The starting design was an 86-residue minibinder directed at a KTSC domain-containing protein from Alteribacter. The target sequence may represent a single domain of that protein.

Target sequence: MLNQPVKQTYYKVHKVTNSIEQKTVEHERTLTMDQNEIQTAHRSFKFKDVFDISYRPLQEEEGLLYLHTSKGVYSYMVKDDPAPFIDAFKKLDRQES

Starting design: DEDLRKVDGFFEGELEVIRTELVVLGPGEEGLKEIYRLFSRTLRRMERRFRKNPRARRLVRRRRRELKRVMSRLLKENFGDPRLDQ

In silico complex, binder last:
């Protein structure tokens, strides 16, 4: 039932240090999902190789989205509610069974 | 067996994330319990997904018990409460 890929924004956090201070820089990235694959900026997972997607909230209105895959567990820091992304996964996963 | 490799690859990944989060985030007692619930749920899903492969299903069950032991030990060592699944 997905006419277009479902997307979830995540952030890659990088600390930049100079001689006086340490700064945090965030790069905005996108997870994209359809019935064949889940794609990130630097890697792709076949949909069938992703066993689960789960979310653990952290303090400060952010949390960790986990992709549970045959290659391991990958965590992504998210600030938007990931429920729509997770619900789309569950819907597609039921159609695959 | 490809299914066995998938189970072990996933489980090694679970342990790596747990180690990294303990060092980087310090999730506290509640955080560790939540990690256990989430990761254990995924192993139960894998057990169902591999129900037609007895060797893979047995390995998943073994890894679920191992996850419980690891997480119980971490809770006891760090917070004095080894209980999970309450």

The binder laid two helices across the target's strands and adjoining loops. On helix 1, K6 formed a salt bridge with target D49, F10 rested among target F51, H68, T69 and V73, and E21 engaged target R56 and Y66. On helix 2, E34, I35 and L38 lay against target R56, T42 hydrogen-bonded to target D52, and M46, R49 and F50 gathered around target F51. Binder R45 and R49 both formed salt bridges with target D93.

All structures and binding outcomes here were computed, and none was tested by experiment. Each mutation was made in the binder and compared with the baseline, the best design up to that point.

## Round 1: position 45

The first mutation was R to L at position 45, in helix 2. The arginine had packed against target D52, formed salt bridges with D52 and D93, and hydrogen-bonded to the backbone of F51. Computed binding stayed about the same. Leucine kept only the packing against D52, so the polar contacts appeared dispensable in this design. The starting design remained the baseline.

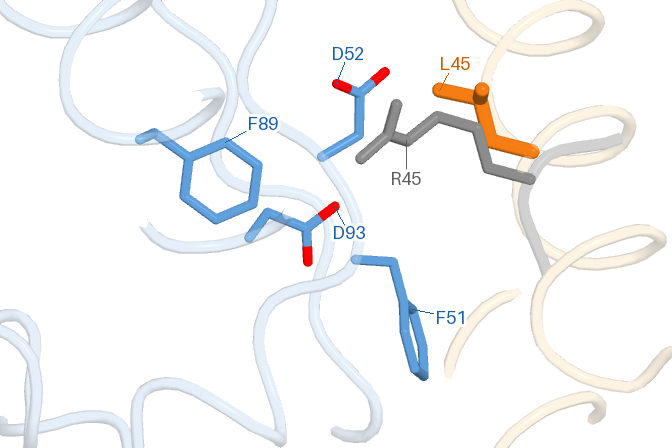
R to L at position 45 beside target F51, D52, F89 and D93, with the old side chain in gray, the new one in orange and target residues in blue. Each close-up shows one of several predicted models, with close polar atoms joined by dashes; the text goes by what most predictions agree on, which may be fewer bonds.

## Round 2: position 9

Helix 1 was mutated from G to R at position 9, where glycine had only grazed the target loop of S70, K71 and G72. The variant was predicted to bind more tightly and became the baseline.

Arginine also made little contact with the loop. Elsewhere, binder V17 gained packing against target Y66 and binder L25 against target L58, while binder F10 lost its contact with target T69. Direct contacts at position 9 did not explain the gain. Arginine favors helices far more than glycine does, so it may have steadied helix 1 and adjusted how it sat.

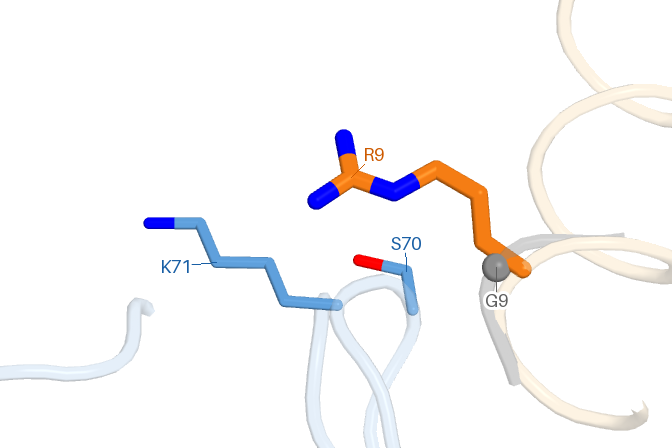
G to R at position 9, shown with target S70 and K71.

## Round 3: position 10

The neighboring residue was changed from F to N at position 10. The phenylalanine ring had lain against target F51, H68 and V73. Predicted affinity rose sharply, and this variant, carrying both R9 and N10, became the baseline.

Asparagine stayed against F51, gave up H68 and V73, and formed a hydrogen bond to the backbone of target T69. A compact amide may suit this spot because it can pair with exposed backbone where a large ring cannot. Relief of crowding could also have contributed.

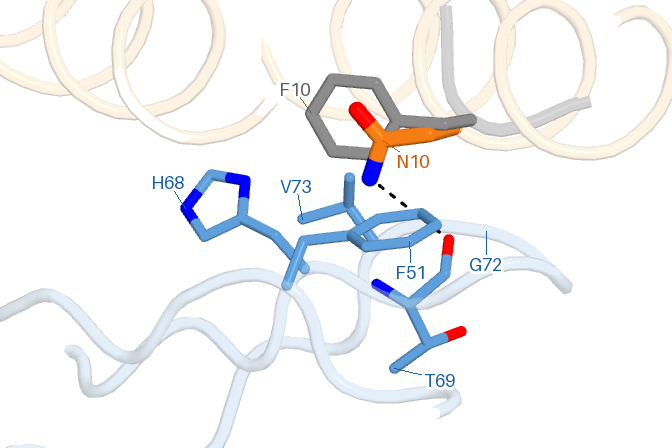
F to N at position 10 among target F51, H68, T69, G72 and V73.

## Round 4: position 45

The mutation R to L at position 45 was now made in the design carrying R9 and N10. Here the arginine packed against target D52 and formed salt bridges with D52 and D93. Computed binding went down steeply, and the mutation was rejected.

The variant could not be placed reliably on the target, so leucine's contacts were unknown. The same substitution had been neutral in round 1, which showed that its effect depended on the rest of the binder. With helix 1 altered, the binding mode may have relied more on a positive charge beside these aspartates.

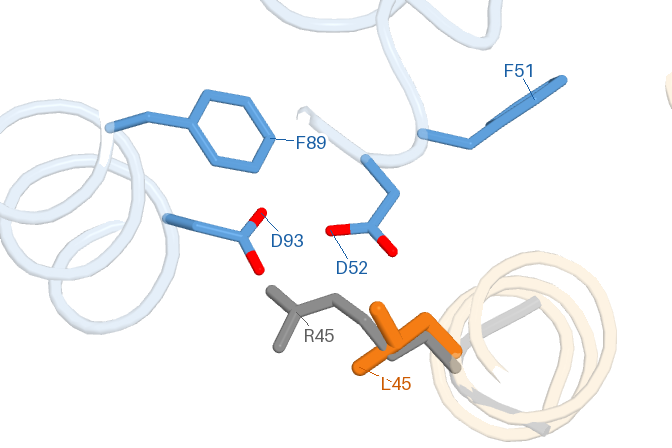
R to L at position 45, with the variant overlaid on the earlier design's pose, near target F51, D52, F89 and D93.

## Round 5: position 25

Farther along helix 1, the mutation was L to R at position 25. In this baseline, leucine only brushed target R56, L58 and L64. Predicted affinity was essentially unchanged. Arginine packed against L58 and L64, presumably through its long aliphatic stem, while binder E21 lost its hydrogen bond and packing with target Y66. These changes may have offset each other, or neither mattered much. L25 was retained.

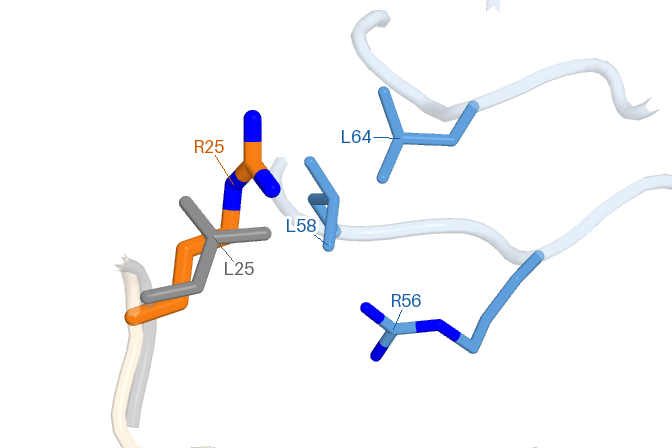
L to R at position 25, alongside target R56, L58 and L64.

## Round 6: position 38

In helix 2, L to G at position 38 removed a side chain that had leaned on target R56. The modelled interface neither improved nor deteriorated appreciably. Glycine made no lasting contact with the target, and binder E21 stopped packing against target Y66. The leucine's contact therefore seemed to contribute little, perhaps because other binder residues also covered R56. The baseline was kept.

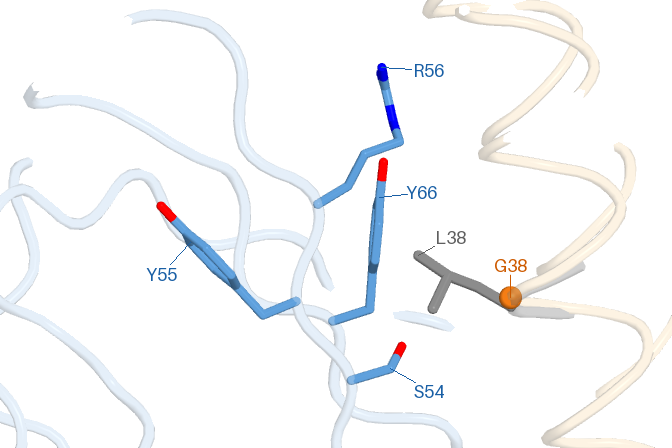
L to G at position 38, facing target S54, Y55, R56 and Y66.

## Round 7: position 34

The mutation E to K at position 34 reversed the charge of a helix 2 residue that packed against target R56. Computed binding held level. Lysine packed against R56 as glutamate had. The glutamate had formed no salt bridge there, which may explain why its charge mattered so little. The mutation was not carried forward.

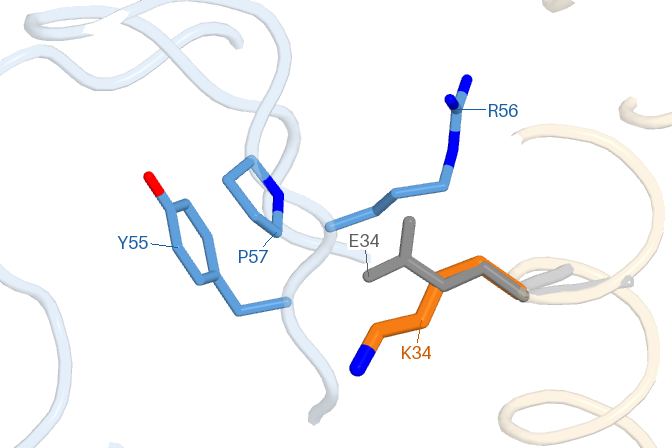
E to K at position 34 next to target Y55, R56 and P57.

## Round 8: position 25

This round tested L to K at position 25, replacing the leucine that lay at the fringe of target R56, L58 and L64. The variant was predicted to bind about as tightly as the baseline, which stayed in place. Lysine made only a glancing contact with L64. Like round 5, this suggested a peripheral position able to accommodate a flexible, charged side chain.

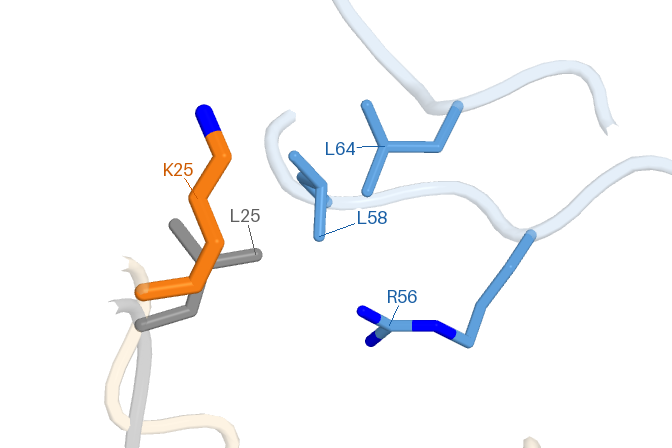
L to K at position 25, with target R56, L58 and L64.

## Round 9: position 41

Helix 2 was mutated from R to E at position 41, where arginine had skimmed target D52, I53 and S54. No clear change in predicted affinity followed, and R41 was retained.

Glutamate had no sustained contact with the target. Binder E14 gained a hydrogen bond to target H68, while binder N10 lost its bond to the T69 backbone. Either the new bond compensated, or the benefit of N10 rested on more than that hydrogen bond.

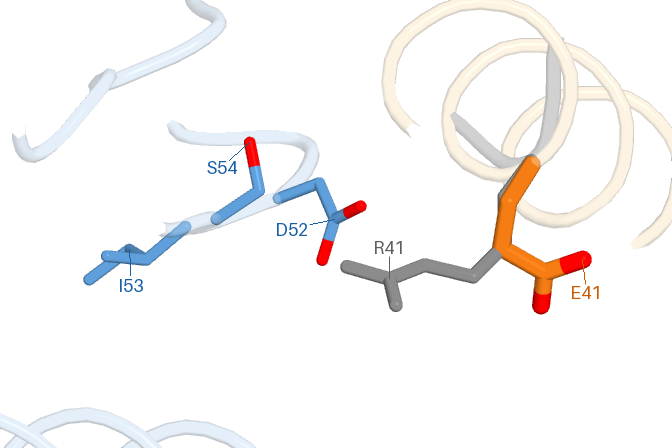
R to E at position 41 near target D52, I53 and S54.

## Round 10: position 14

The mutation E to D at position 14 shortened a helix 1 side chain that had rested on target V73. The modelled interface was of similar quality. Aspartate left V73 and hydrogen-bonded to target H68, apparently an even exchange of a nonpolar contact for a polar one. The baseline kept E14.

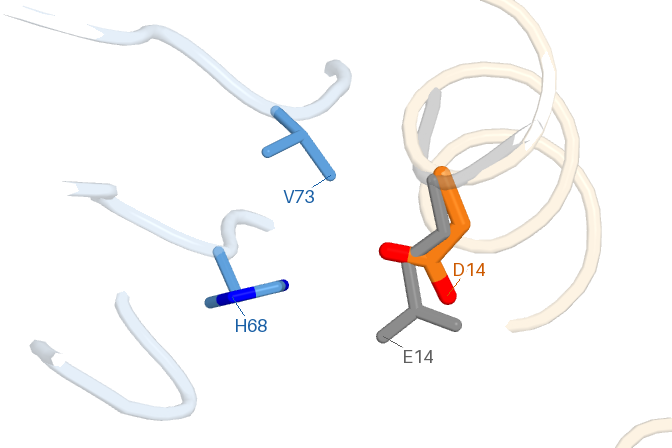
E to D at position 14, shown with target H68 and V73.

## Round 11: position 45

The mutation was R to K at position 45, replacing the arginine that packed against target D52 and paired with both D52 and D93. Computed binding was little affected, and the arginine stayed.

Lysine preserved the packing and salt bridge with D52 but lost the bridge to D93. Set against leucine in round 4, this suggested that a positive charge near D52 was what this baseline needed, and that reaching D93 from here was optional.

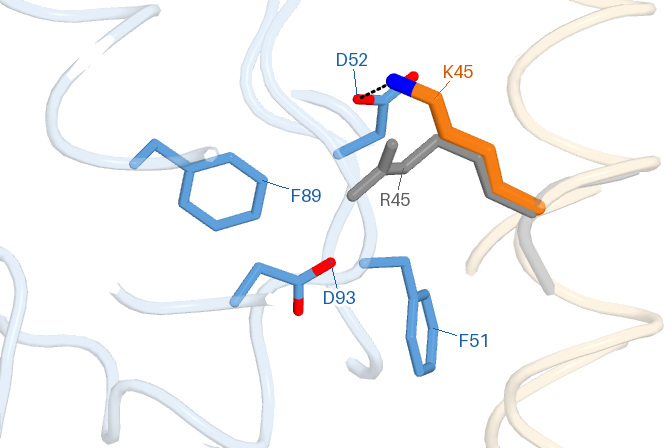
K in place of R at position 45, beside target F51, D52, F89 and D93.

## Round 12: position 6

Near the start of helix 1, K to N at position 6 replaced a lysine that formed a salt bridge with target D49 and packed against S70. Predicted affinity remained comparable, so the baseline was unchanged.

Asparagine kept the S70 contact without the salt bridge. As in round 9, binder E14 gained a hydrogen bond to target H68 and binder N10 lost its bond to T69. Ion pairs at the rim of an interface compete with water and often contribute little, which may have applied here.

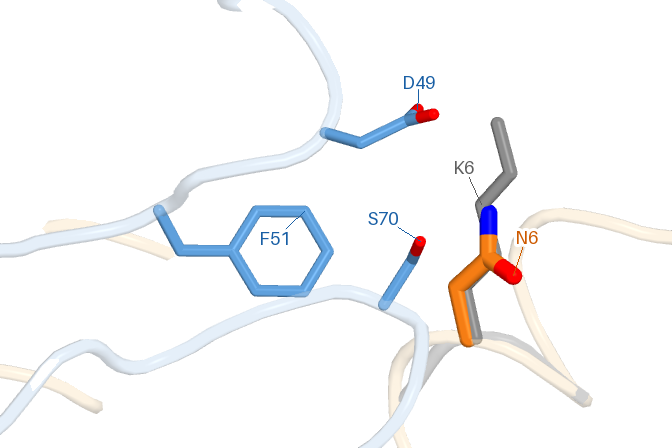
K to N at position 6 near target D49, F51 and S70.

## Round 13: position 31

In helix 2, G to A at position 31 added a methyl group where glycine had come just within reach of target R56. Computed binding went neither up nor down to any clear degree. Alanine's contact with R56 was equally marginal, so there appeared to be room for the methyl group but little for it to engage. G31 was retained.

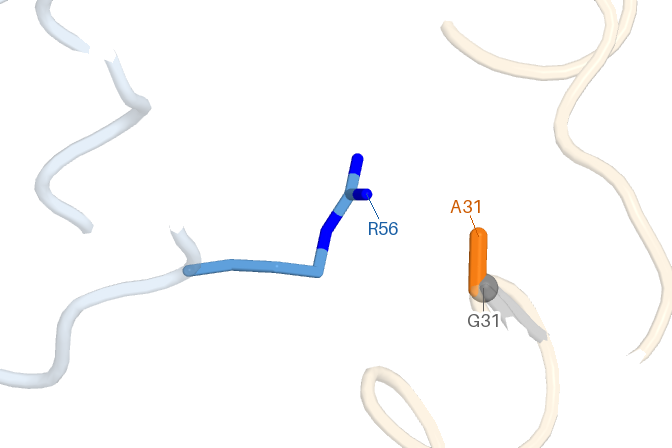
G to A at position 31, with target R56.

## Round 14: position 34

This round introduced E to D at position 34, where glutamate lay against target R56. The variant was predicted to bind much as the baseline did and was not adopted. The shorter aspartate scarcely reached R56. Together with round 7, this implied that neither the charge nor the packing of this residue was important.

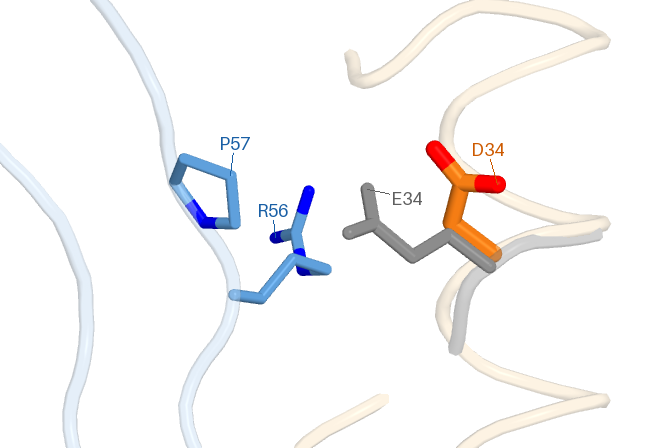
E to D at position 34 beside target R56 and P57.

## Round 15: position 21

Helix 1 was mutated from E to R at position 21. The glutamate had formed a salt bridge with target R56, and had both hydrogen-bonded to and packed against Y66. The modelled interface deteriorated, and E21 was kept.

Arginine lost these contacts and brought its positive charge close to that of R56. Binder F39 also lost its packing against target Y66. A new salt bridge from binder E34 to R56 and a hydrogen bond from binder E14 to target H68 did not make up the difference. Since E21 had lost its Y66 contacts without penalty in round 5, the switch from attraction to repulsion at R56 was the likelier cause.

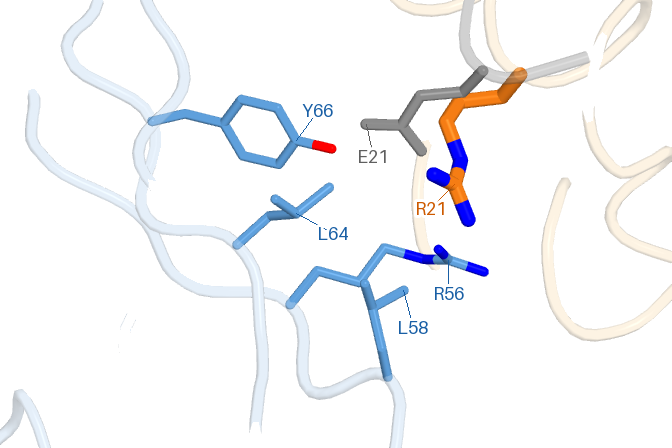
E to R at position 21 among target R56, L58, L64 and Y66.

## Round 16: position 46

The mutation M to L at position 46 altered a helix 2 residue that packed against target F51. Predicted affinity held steady. Leucine also packed against the ring, suggesting that either medium-sized hydrophobic side chain could serve. Binder K6 lost its salt bridge to target D49 with no evident cost, consistent with round 12. The baseline retained M46.

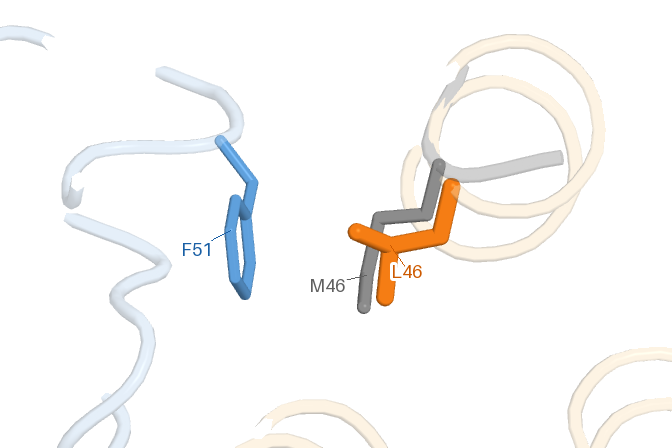
M to L at position 46 against target F51.

## Round 17: position 25

The mutation L to V at position 25 shortened the side chain that sat loosely by target R56, L58 and L64. There was no appreciable shift in computed binding, and leucine was kept. Valine made only faint contact with R56 and L58. With arginine, lysine and valine all tolerated, this position appeared to contribute little to the interface.

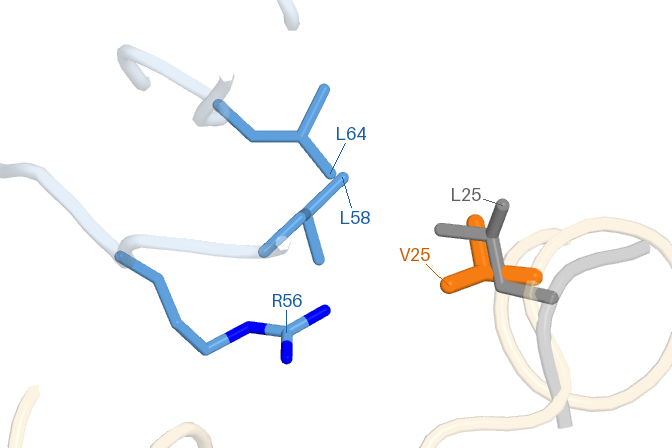
L to V at position 25, shown with target R56, L58 and L64.

## Round 18: position 17

In helix 1, V to F at position 17 enlarged a residue that packed against target Y66 and V73. The variant was predicted to bind more weakly and was rejected.

Phenylalanine kept both contacts and also reached target S75, while binder L38 gained packing against target Y66 and binder F39 against target V73. However, binder R9 lost its contact with target K71, and binder E21 lost its hydrogen bond and packing with Y66. The ring may have been too bulky for the space, displacing helix 1 so that the added contacts came with a poorer overall fit.

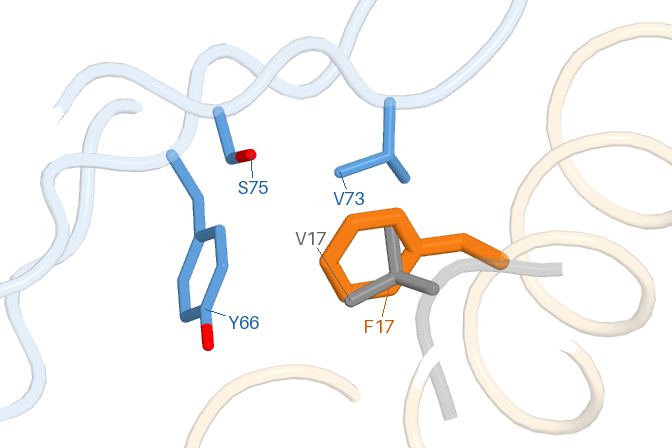
V to F at position 17, facing target Y66, V73 and S75.

## The final design

The best design was that of round 3, which carried G to R at position 9 and F to N at position 10. It was predicted to bind far more tightly than the starting design, and its interface was modelled with confidence. In this complex, binder R9 hydrogen-bonded to the backbone of target S70 and packed against K71, contacts it had not clearly made when first introduced.

Final design: DEDLRKVDRNFEGELEVIRTELVVLGPGEEGLKEIYRLFSRTLRRMERRFRKNPRARRLVRRRRRELKRVMSRLLKENFGDPRLDQ

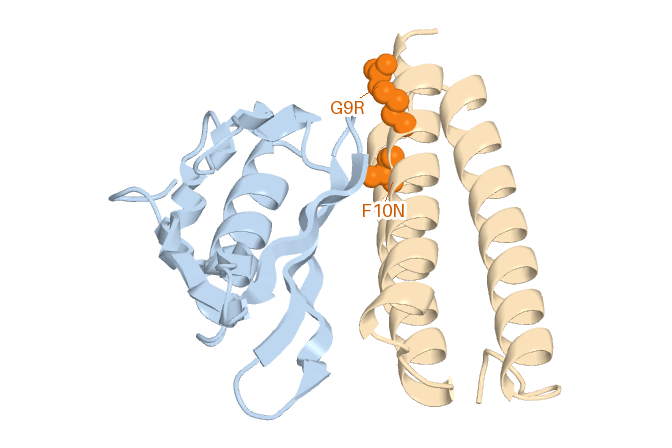
The whole final complex, with the target in pale blue, the binder in pale orange and the side chains that differ from the starting design as orange spheres.

## What the predictions favored

Along helix 1, the predictions favored arginine over glycine at position 9 and, most strongly, asparagine over phenylalanine at position 10, beside the target loop following T69. They preferred a compact hydrophobic residue at position 17, against target Y66 and V73, and an acidic residue at position 21, opposite target R56.

On helix 2, once R9 and N10 were present, they favored arginine or lysine at position 45 to pair with target D52. Methionine and leucine served equally at position 46 against target F51. Binder I35, F39, T42, R49 and F50 also contacted the target but were never mutated, so their requirements remained untested. Positions 6, 14, 25, 31, 34, 38 and 41 tolerated the substitutions tried, without predicted gain.

The features the predictions disfavored were a bulky aromatic ring at position 10 or 17, a positive charge at position 21 and, in the improved design, a hydrophobic replacement for the charge at position 45.